Antibody variants against an HTH HARE-type domain-containing protein

The target, an HTH HARE-type domain-containing protein: MSKYDQAAIEAVELIYQGATNSPVEAWDIATSELFGKGSWGQKKGCPKNAFLGLCEEGCIEGIPKGLYNTRRKSKNKDYAIKAVKLIKVQPNLLENIKELWNKVTNNSGISHNHQMDVVKALSKKNYIQG

The starting antibody Fv, with its heavy chain (HC) and light chain (LC) each numbered sequentially: VH: QVQLQESGPGLVKPSETLSLTCTVSGFSITLRFVHWVRQAPGKGLEWLGVIASTGYANYNTPFTSRLTISVDTSKNQFSLKLSSVTAADTAVYYCARAERYAFAHWGQGTLVTVSS VL: EIVLTQSPDFQSVTPKEKVTITCRASQSVGTNLHWYQQKPDQSPKLLIKHASQLASGIPSRFSGSGSGTDFTLTINSLEAEDAATYYCQQSYSTQTTFGQGTKLEIK

The two are predicted to dock like this:
Amino acid sequence: MSKYDQAAIEAVELIYQGATNSPVEAWDIATSELFGKGSWGQKKGCPKNAFLGLCEEGCIEGIPKGLYNTRRKSKNKDYAIKAVKLIKVQPNLLENIKELWNKVTNNSGISHNHQMDVVKALSKKNYIQG
Amino acid sequence: QVQLQESGPGLVKPSETLSLTCTVSGFSITLRFVHWVRQAPGKGLEWLGVIASTGYANYNTPFTSRLTISVDTSKNQFSLKLSSVTAADTAVYYCARAERYAFAHWGQGTLVTVSS
Amino acid sequence: EIVLTQSPDFQSVTPKEKVTITCRASQSVGTNLHWYQQKPDQSPKLLIKHASQLASGIPSRFSGSGSGTDFTLTINSLEAEDAATYYCQQSYSTQTTFGQGTKLEIK
């Protein structure tokens, strides 16, 4: 389990426990614990935008659809949503992150940067809903 | 299997501080969370607050001036302190854990009586 | 504060009857409403989560429905062991609240 896998799980747990109802705050709290406040690991945009994108589209059970991320639309949101859709049709993709990433990016050769770690962690915990 | 157990004194004098401990066992490797809920005799349930094992806490607003919830991760213990108690604070105190918002796990509860 | 008002406060019922308990929220809580059973001298037990999902180990005679402000707990074919106080709880707000309770007694 990577630190970004763990951050995604912990962020959802903070919301499920009612400690916060803000996905942005939840991600910041979880990543502060795992990486240290203000660190480069905490500020990494790829996994953060994947997580917030899933929240915004209502892909996480019990977290309302909404506008949680104040930043502009991110390709990482689109990648995460596409990954969720692909896993629904081909569940075995959870066991092959490289293949999942290649399908999400249409084999474009873009380097993976923990976006699918977020999707995998939440999917394996059964937190993802359609 | 998650288990929670409350402990502390059953009798507290008015104006003093009520102090309780919740010992937690049998949980997953993710973040640990403890809620405190109380129930006055013959009355309903009242949520007091929640704390994560990181020390991040959220309190029920009316209690923010009197209530402190804390954690000692080395002992798997979560503590509640309620200051300046009156007879209105007489209640059974529960610790609990939520799963996807709902309180799926409860301790047995401990009665605290505030009396001279 | 989101206030949850249950009805009735108290009901005396006959075994095998269908029982309906309501919970009304002062503002919309979506489906973030849960039901608990509490027997005398026991901790609350989760019955229904998210308005309509049966909790693990709970008999199928219990069901929940509703969304927004109006919610119902139904017990089909009541059994003697169902004598208890029932509470609703909203988790829409980080300031979670409970209803005042509904006490069911068996005739």

Every structure and outcome here is predicted, and none is measured.

Step 1. HC T30R replaces a CDR-H1 threonine that has no lasting contact with the target. With this swap, the binder is expected to bind far more tightly. The arginine forms salt bridges with target E10 and E33 and a hydrogen bond with Q6, while HC I29 now rests against target E13. A long, positive side chain probably reaches acidic groups that threonine cannot. This variant becomes the baseline, the design on which further swaps are made.

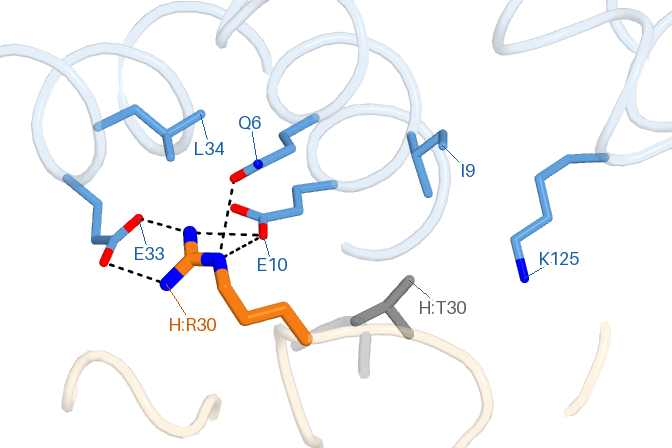
HC T30R near target Q6, E10 and E33, with the old side chain gray, the new one orange and target residues blue. The close-ups each come from a single predicted structure, whose polar contacts are dashed; a bond that most other predictions lack is treated as absent in the text.

Step 2. HC N58Y and Y101D alter CDR-H2 and CDR-H3. The asparagine hydrogen-bonds to the backbone of target G18 and touches A19; the tyrosine lies against target I15, Y16 and G62, bonding to the backbones of the last two. After these swaps, predicted affinity decreases sharply. No reliable bound arrangement emerges. A charge beside nonpolar surface or crowding by the new tyrosine could be responsible. The baseline stands.

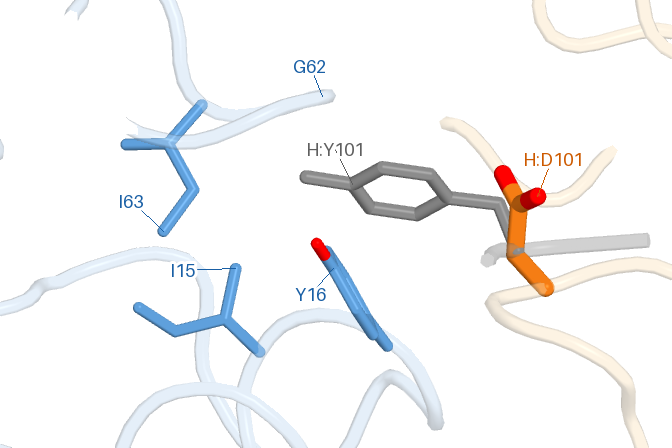
HC Y101D beside target I15, Y16, G62 and I63.

Step 3. HC F33Q, H35Y and Y56L come together. In CDR-H1, the phenylalanine covers target E13, L14 and Q17, and the histidine hydrogen-bonds to Q17. The CDR-H2 tyrosine touches target A19 and I29 and bonds to E25. Predicted outcome: loss of affinity. The antibody sits differently, with HC Q33 and Y35 hydrogen-bonding to target N21 and HC L56 only grazing target V24. These contacts apparently substitute poorly for those around Q17, and the swaps are dropped.

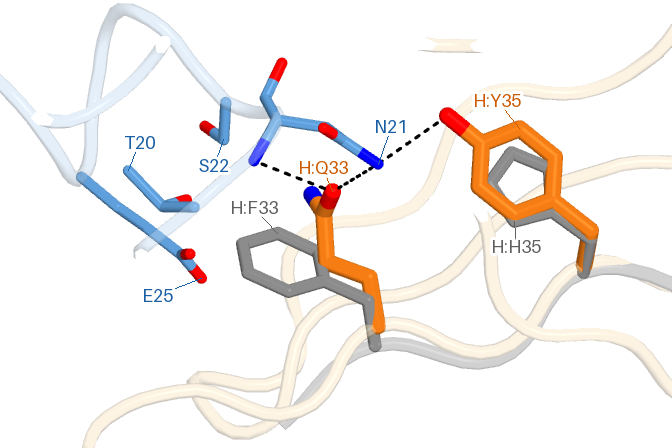
HC F33Q and H35Y near target T20, N21, S22 and E25, with the old binder overlaid on the new pose.

Step 4. HC Y56H and Y101F replace two tyrosines, the first contacting target A19, I29 and E25, the second target I15, Y16 and G62. With this pair, the binder is expected to bind more tightly. Both new rings preserve the packing, although the hydrogen bonds to E25 and G62 disappear. This suggests that the rings matter more than the hydroxyls, but the contacts do not explain the gain or assign it to either swap. Both enter the baseline.

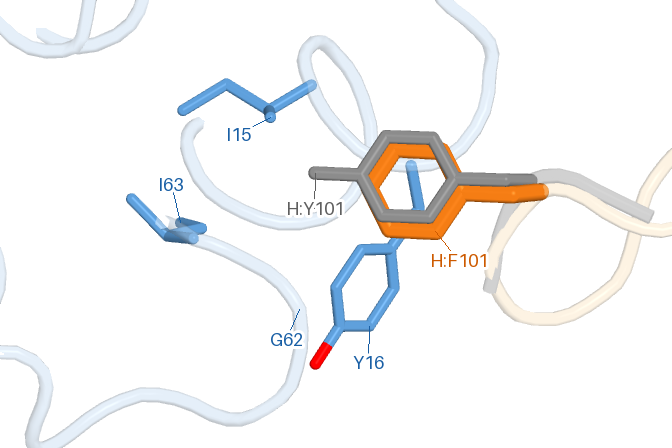
HC Y101F beside target I15, Y16, G62 and I63.

Step 5. HC R97Q replaces a CDR-H3 arginine that forms a salt bridge with target E13. After this swap, affinity for the target is expected to decrease. The glutamine scarcely reaches target Q17, and HC R30 loses its bridge to target E33. A shorter, neutral side chain probably suits this acidic surface less well. The baseline keeps arginine.

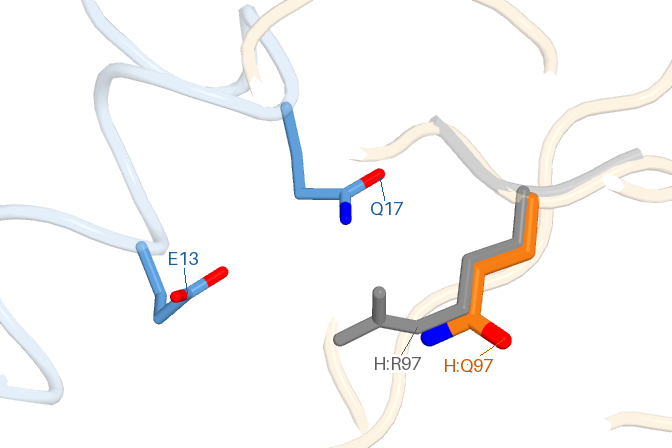
HC R97Q with target E13 and Q17.

Step 6. HC F33Q, H56Y and R100V span all three heavy-chain CDRs. The phenylalanine meets target E13, L14 and Q17, and the histidine meets A19 and I29. The arginine lies along target Y16 and Y127, pairs with E61 and hydrogen-bonds to the N126 backbone. Predicted outcome: a large loss of affinity. The antibody cannot be placed with confidence. Removing both a packed ring and a charge pair is a plausible cause, though their shares are unknown. None of the swaps is kept.

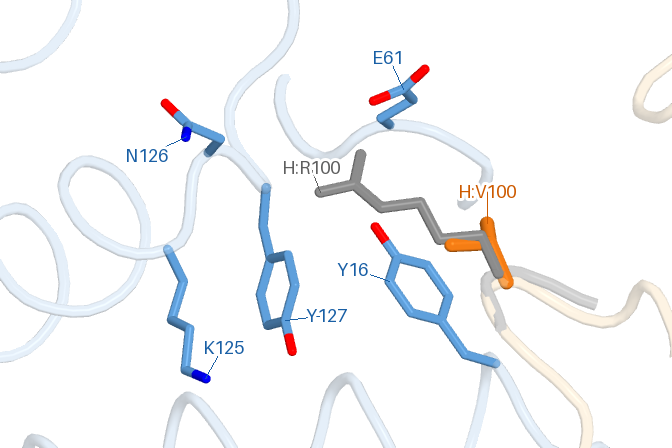
HC R100V near target Y16, E61, N126 and Y127, with the variant overlaid on the earlier pose.

Step 7. HC I29D and H35I in CDR-H1 accompany HC T54N in CDR-H2. The old isoleucine touches target E13, the histidine hydrogen-bonds to target Q17, and the threonine rests on target E33. With these swaps, the binder is expected to bind more tightly. HC D29 forms a salt bridge with target K125, and HC N54 stays against E33. HC I35 hardly meets Q17, but HC V50 and A98 now pack against it, with V50 also reaching target A19; LC T94 leaves target G18. The new charge pair and packing may outweigh the lost hydrogen bonds. All three swaps join the baseline.

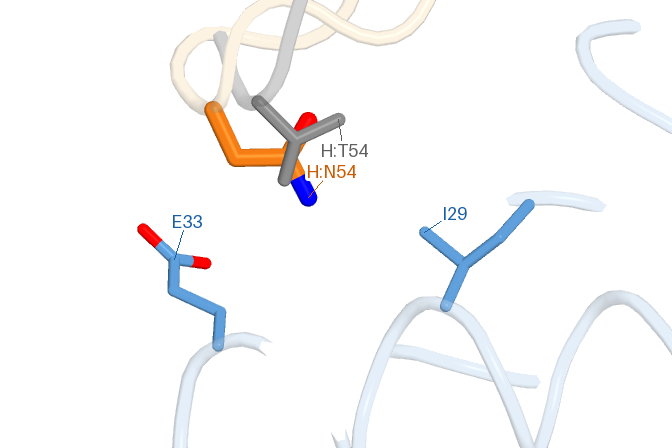
HC T54N with target I29 and E33.

Step 8. HC F33Q, now made alone, removes the ring covering target E13, L14 and Q17. In this case, predicted affinity falls steeply. Glutamine still touches L14 and Q17 and hydrogen-bonds to the E13 backbone, but the bridge from HC D29 to target K125 is lost. A flexible amide probably cannot replace a broad nonpolar face against this helix. The baseline keeps phenylalanine.

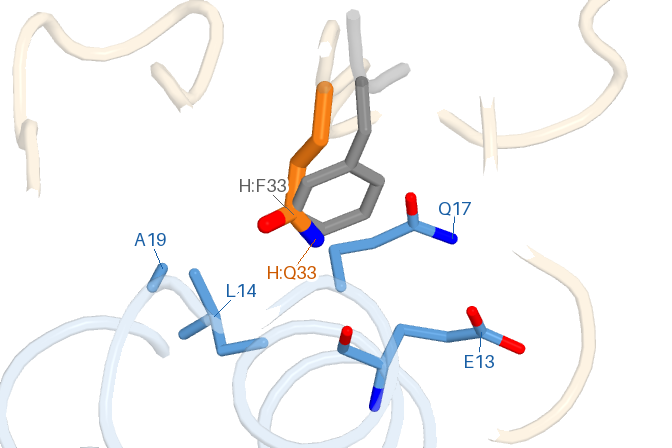
HC F33Q with target E13, L14, Q17 and A19.

Step 9. HC R30Y, F33L and R97D replace, respectively, the arginine paired with target E10 and E33, the ring over E13, L14 and Q17, and the arginine paired with E13. Predicted outcome: a large loss of affinity. There is no dependable model of the complex. Removing positive charges and adding a negative one likely makes the acidic surface a poor match, and the smaller leucine may contribute. The baseline is unchanged.

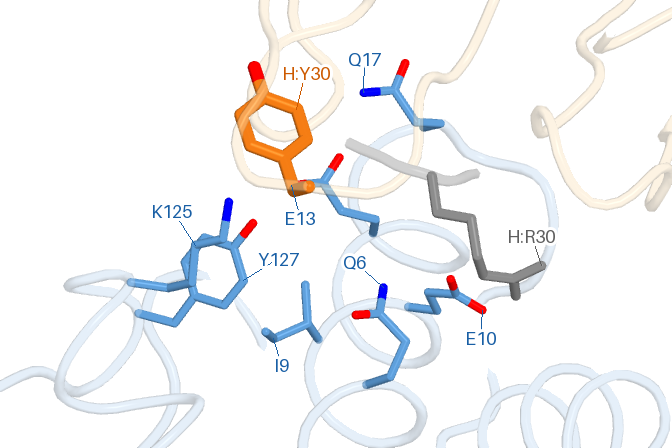
HC R30Y near target Q6, E10 and E13, with the variant overlaid on the earlier pose.

Step 10. HC F33N and A98G are combined with LC T94R. The phenylalanine spans target E13, L14 and Q17; the CDR-H3 alanine touches Q17 and bonds to it through its own backbone; the CDR-L3 threonine contacts target T20 and N21. With these swaps, the binder is expected to bind far less tightly. The antibody shifts: HC N33 engages only Q17, HC G98 has no stable contact, and LC R94 pairs with target E25. HC R30 and L31 gain contacts with target E13, while the bridges to target K125 and E33 break. The new pairings seemingly cannot repay the disrupted fit, and the baseline stands.

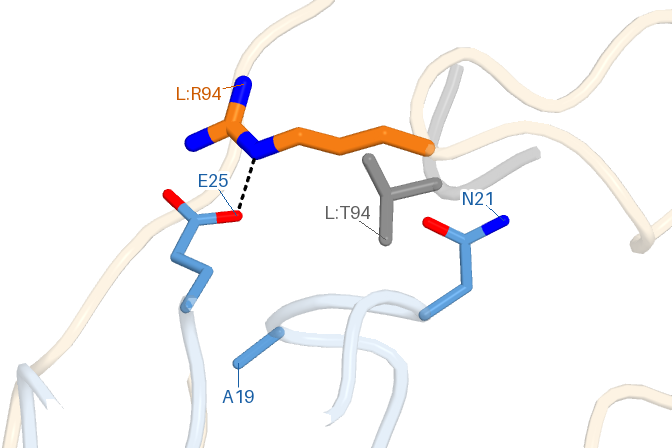
LC T94R near target A19, N21 and E25, with the old binder overlaid on the new pose.

Step 11. HC N54I replaces the asparagine resting on target E33. After this swap, affinity is expected to stay about the same. Isoleucine touches the same glutamate, which suggests that this contact does not depend on a polar side chain. The baseline retains asparagine.

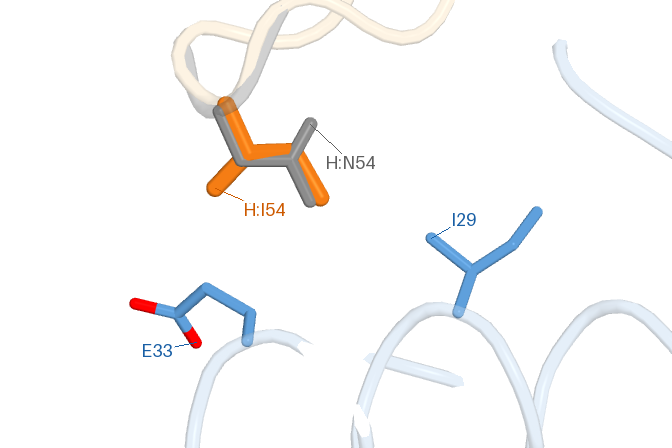
HC N54I with target I29 and E33.

Step 12. HC V50W, N58L and A98Y surround one short stretch of the target. The CDR-H2 valine touches target Q17 and A19, the asparagine bonds to the G18 backbone and touches A19, and the alanine engages Q17. Predicted outcome: a large loss of affinity. No trustworthy placement is found. The bulky rings may not fit where small residues sit, and leucine cannot make the asparagine's hydrogen bond. The swaps are discarded.

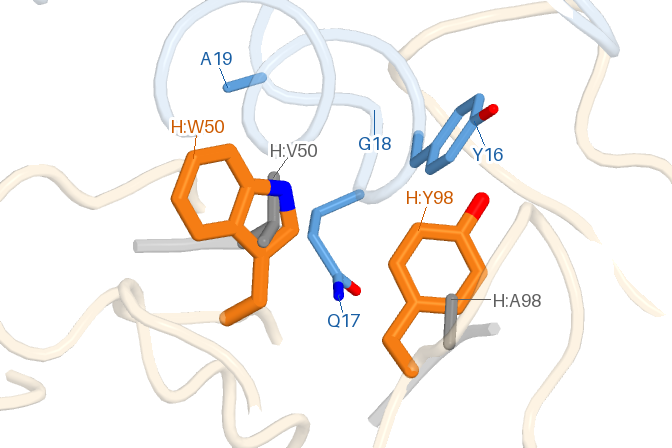
HC V50W and A98Y beside target Y16, Q17, G18 and A19.

Step 13. HC D29L replaces the aspartate paired with target K125. With leucine here, the binder is expected to bind far less tightly. The new side chain finds no consistent partner, and the antibody shifts. The salt bridge probably helps position CDR-H1 in this baseline, and leucine also fails to recover the earlier isoleucine's contact with target E13. Aspartate stays.

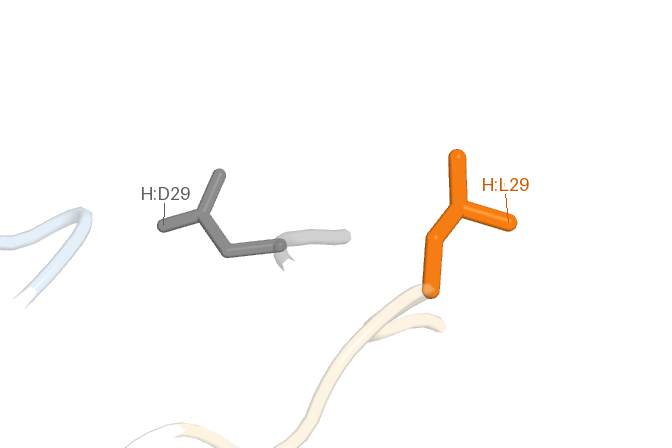
HC D29L, with the old binder overlaid on the new pose and no target residue near enough to draw.

Step 14. HC F33I, R100T and F101H change the ring over target E13, L14 and Q17, the arginine contacting Y16, E61, N126 and Y127, and the ring against I15, Y16 and G62. After these swaps, predicted affinity decreases greatly. Isoleucine loses E13, threonine retains only Y16, and histidine loses G62 while adding a hydrogen bond to the Y16 backbone. Reduced packing and the missing E61 salt bridge probably outweigh that bond. The baseline holds.

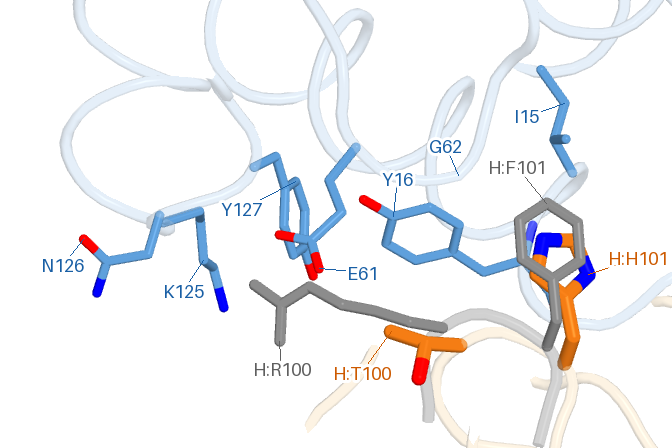
HC F101H and R100T with target I15, Y16, E61, G62, N126 and Y127.

The best design is the one from step 7, carrying HC I29D, T30R, H35I, T54N, Y56H and Y101F. Its interface is modelled with confidence, and it is predicted to bind far more tightly than the start.

Its sequence: VH: QVQLQESGPGLVKPSETLSLTCTVSGFSDRLRFVIWVRQAPGKGLEWLGVIASNGHANYNTPFTSRLTISVDTSKNQFSLKLSSVTAADTAVYYCARAERFAFAHWGQGTLVTVSS VL: EIVLTQSPDFQSVTPKEKVTITCRASQSVGTNLHWYQQKPDQSPKLLIKHASQLASGIPSRFSGSGSGTDFTLTINSLEAEDAATYYCQQSYSTQTTFGQGTKLEIK

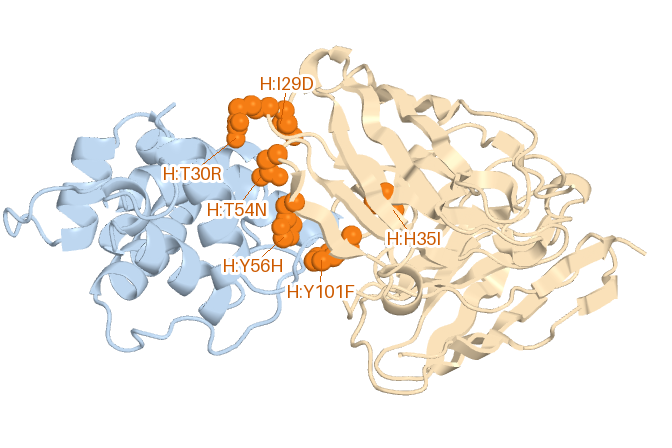
The final complex, with the target pale blue, the binder pale orange and side chains that differ from the start as orange spheres.

The predictions favor a binder that complements this target's charges: arginine at HC 30 for target E10 and E33, arginine at HC 97 for target E13, and aspartate at HC 29 for target K125. They also favor phenylalanine at HC 33, lying across target E13, L14 and Q17. Each of these preferences is supported by a swap made alone.

Combined swaps suggest, less firmly, arginine at HC 100 for target E61, phenylalanine at HC 101 against target I15 and Y16, and a ring at HC 56 against target A19 and I29. Around target Q17 to A19, they favor compact side chains at HC 50 and 98 and asparagine at HC 58. HC 54 accepts either asparagine or isoleucine. The predictions argue against breaking the charge pairs, crowding target Q17, or trading the HC 33 ring for a polar side chain, even one that adds a hydrogen bond.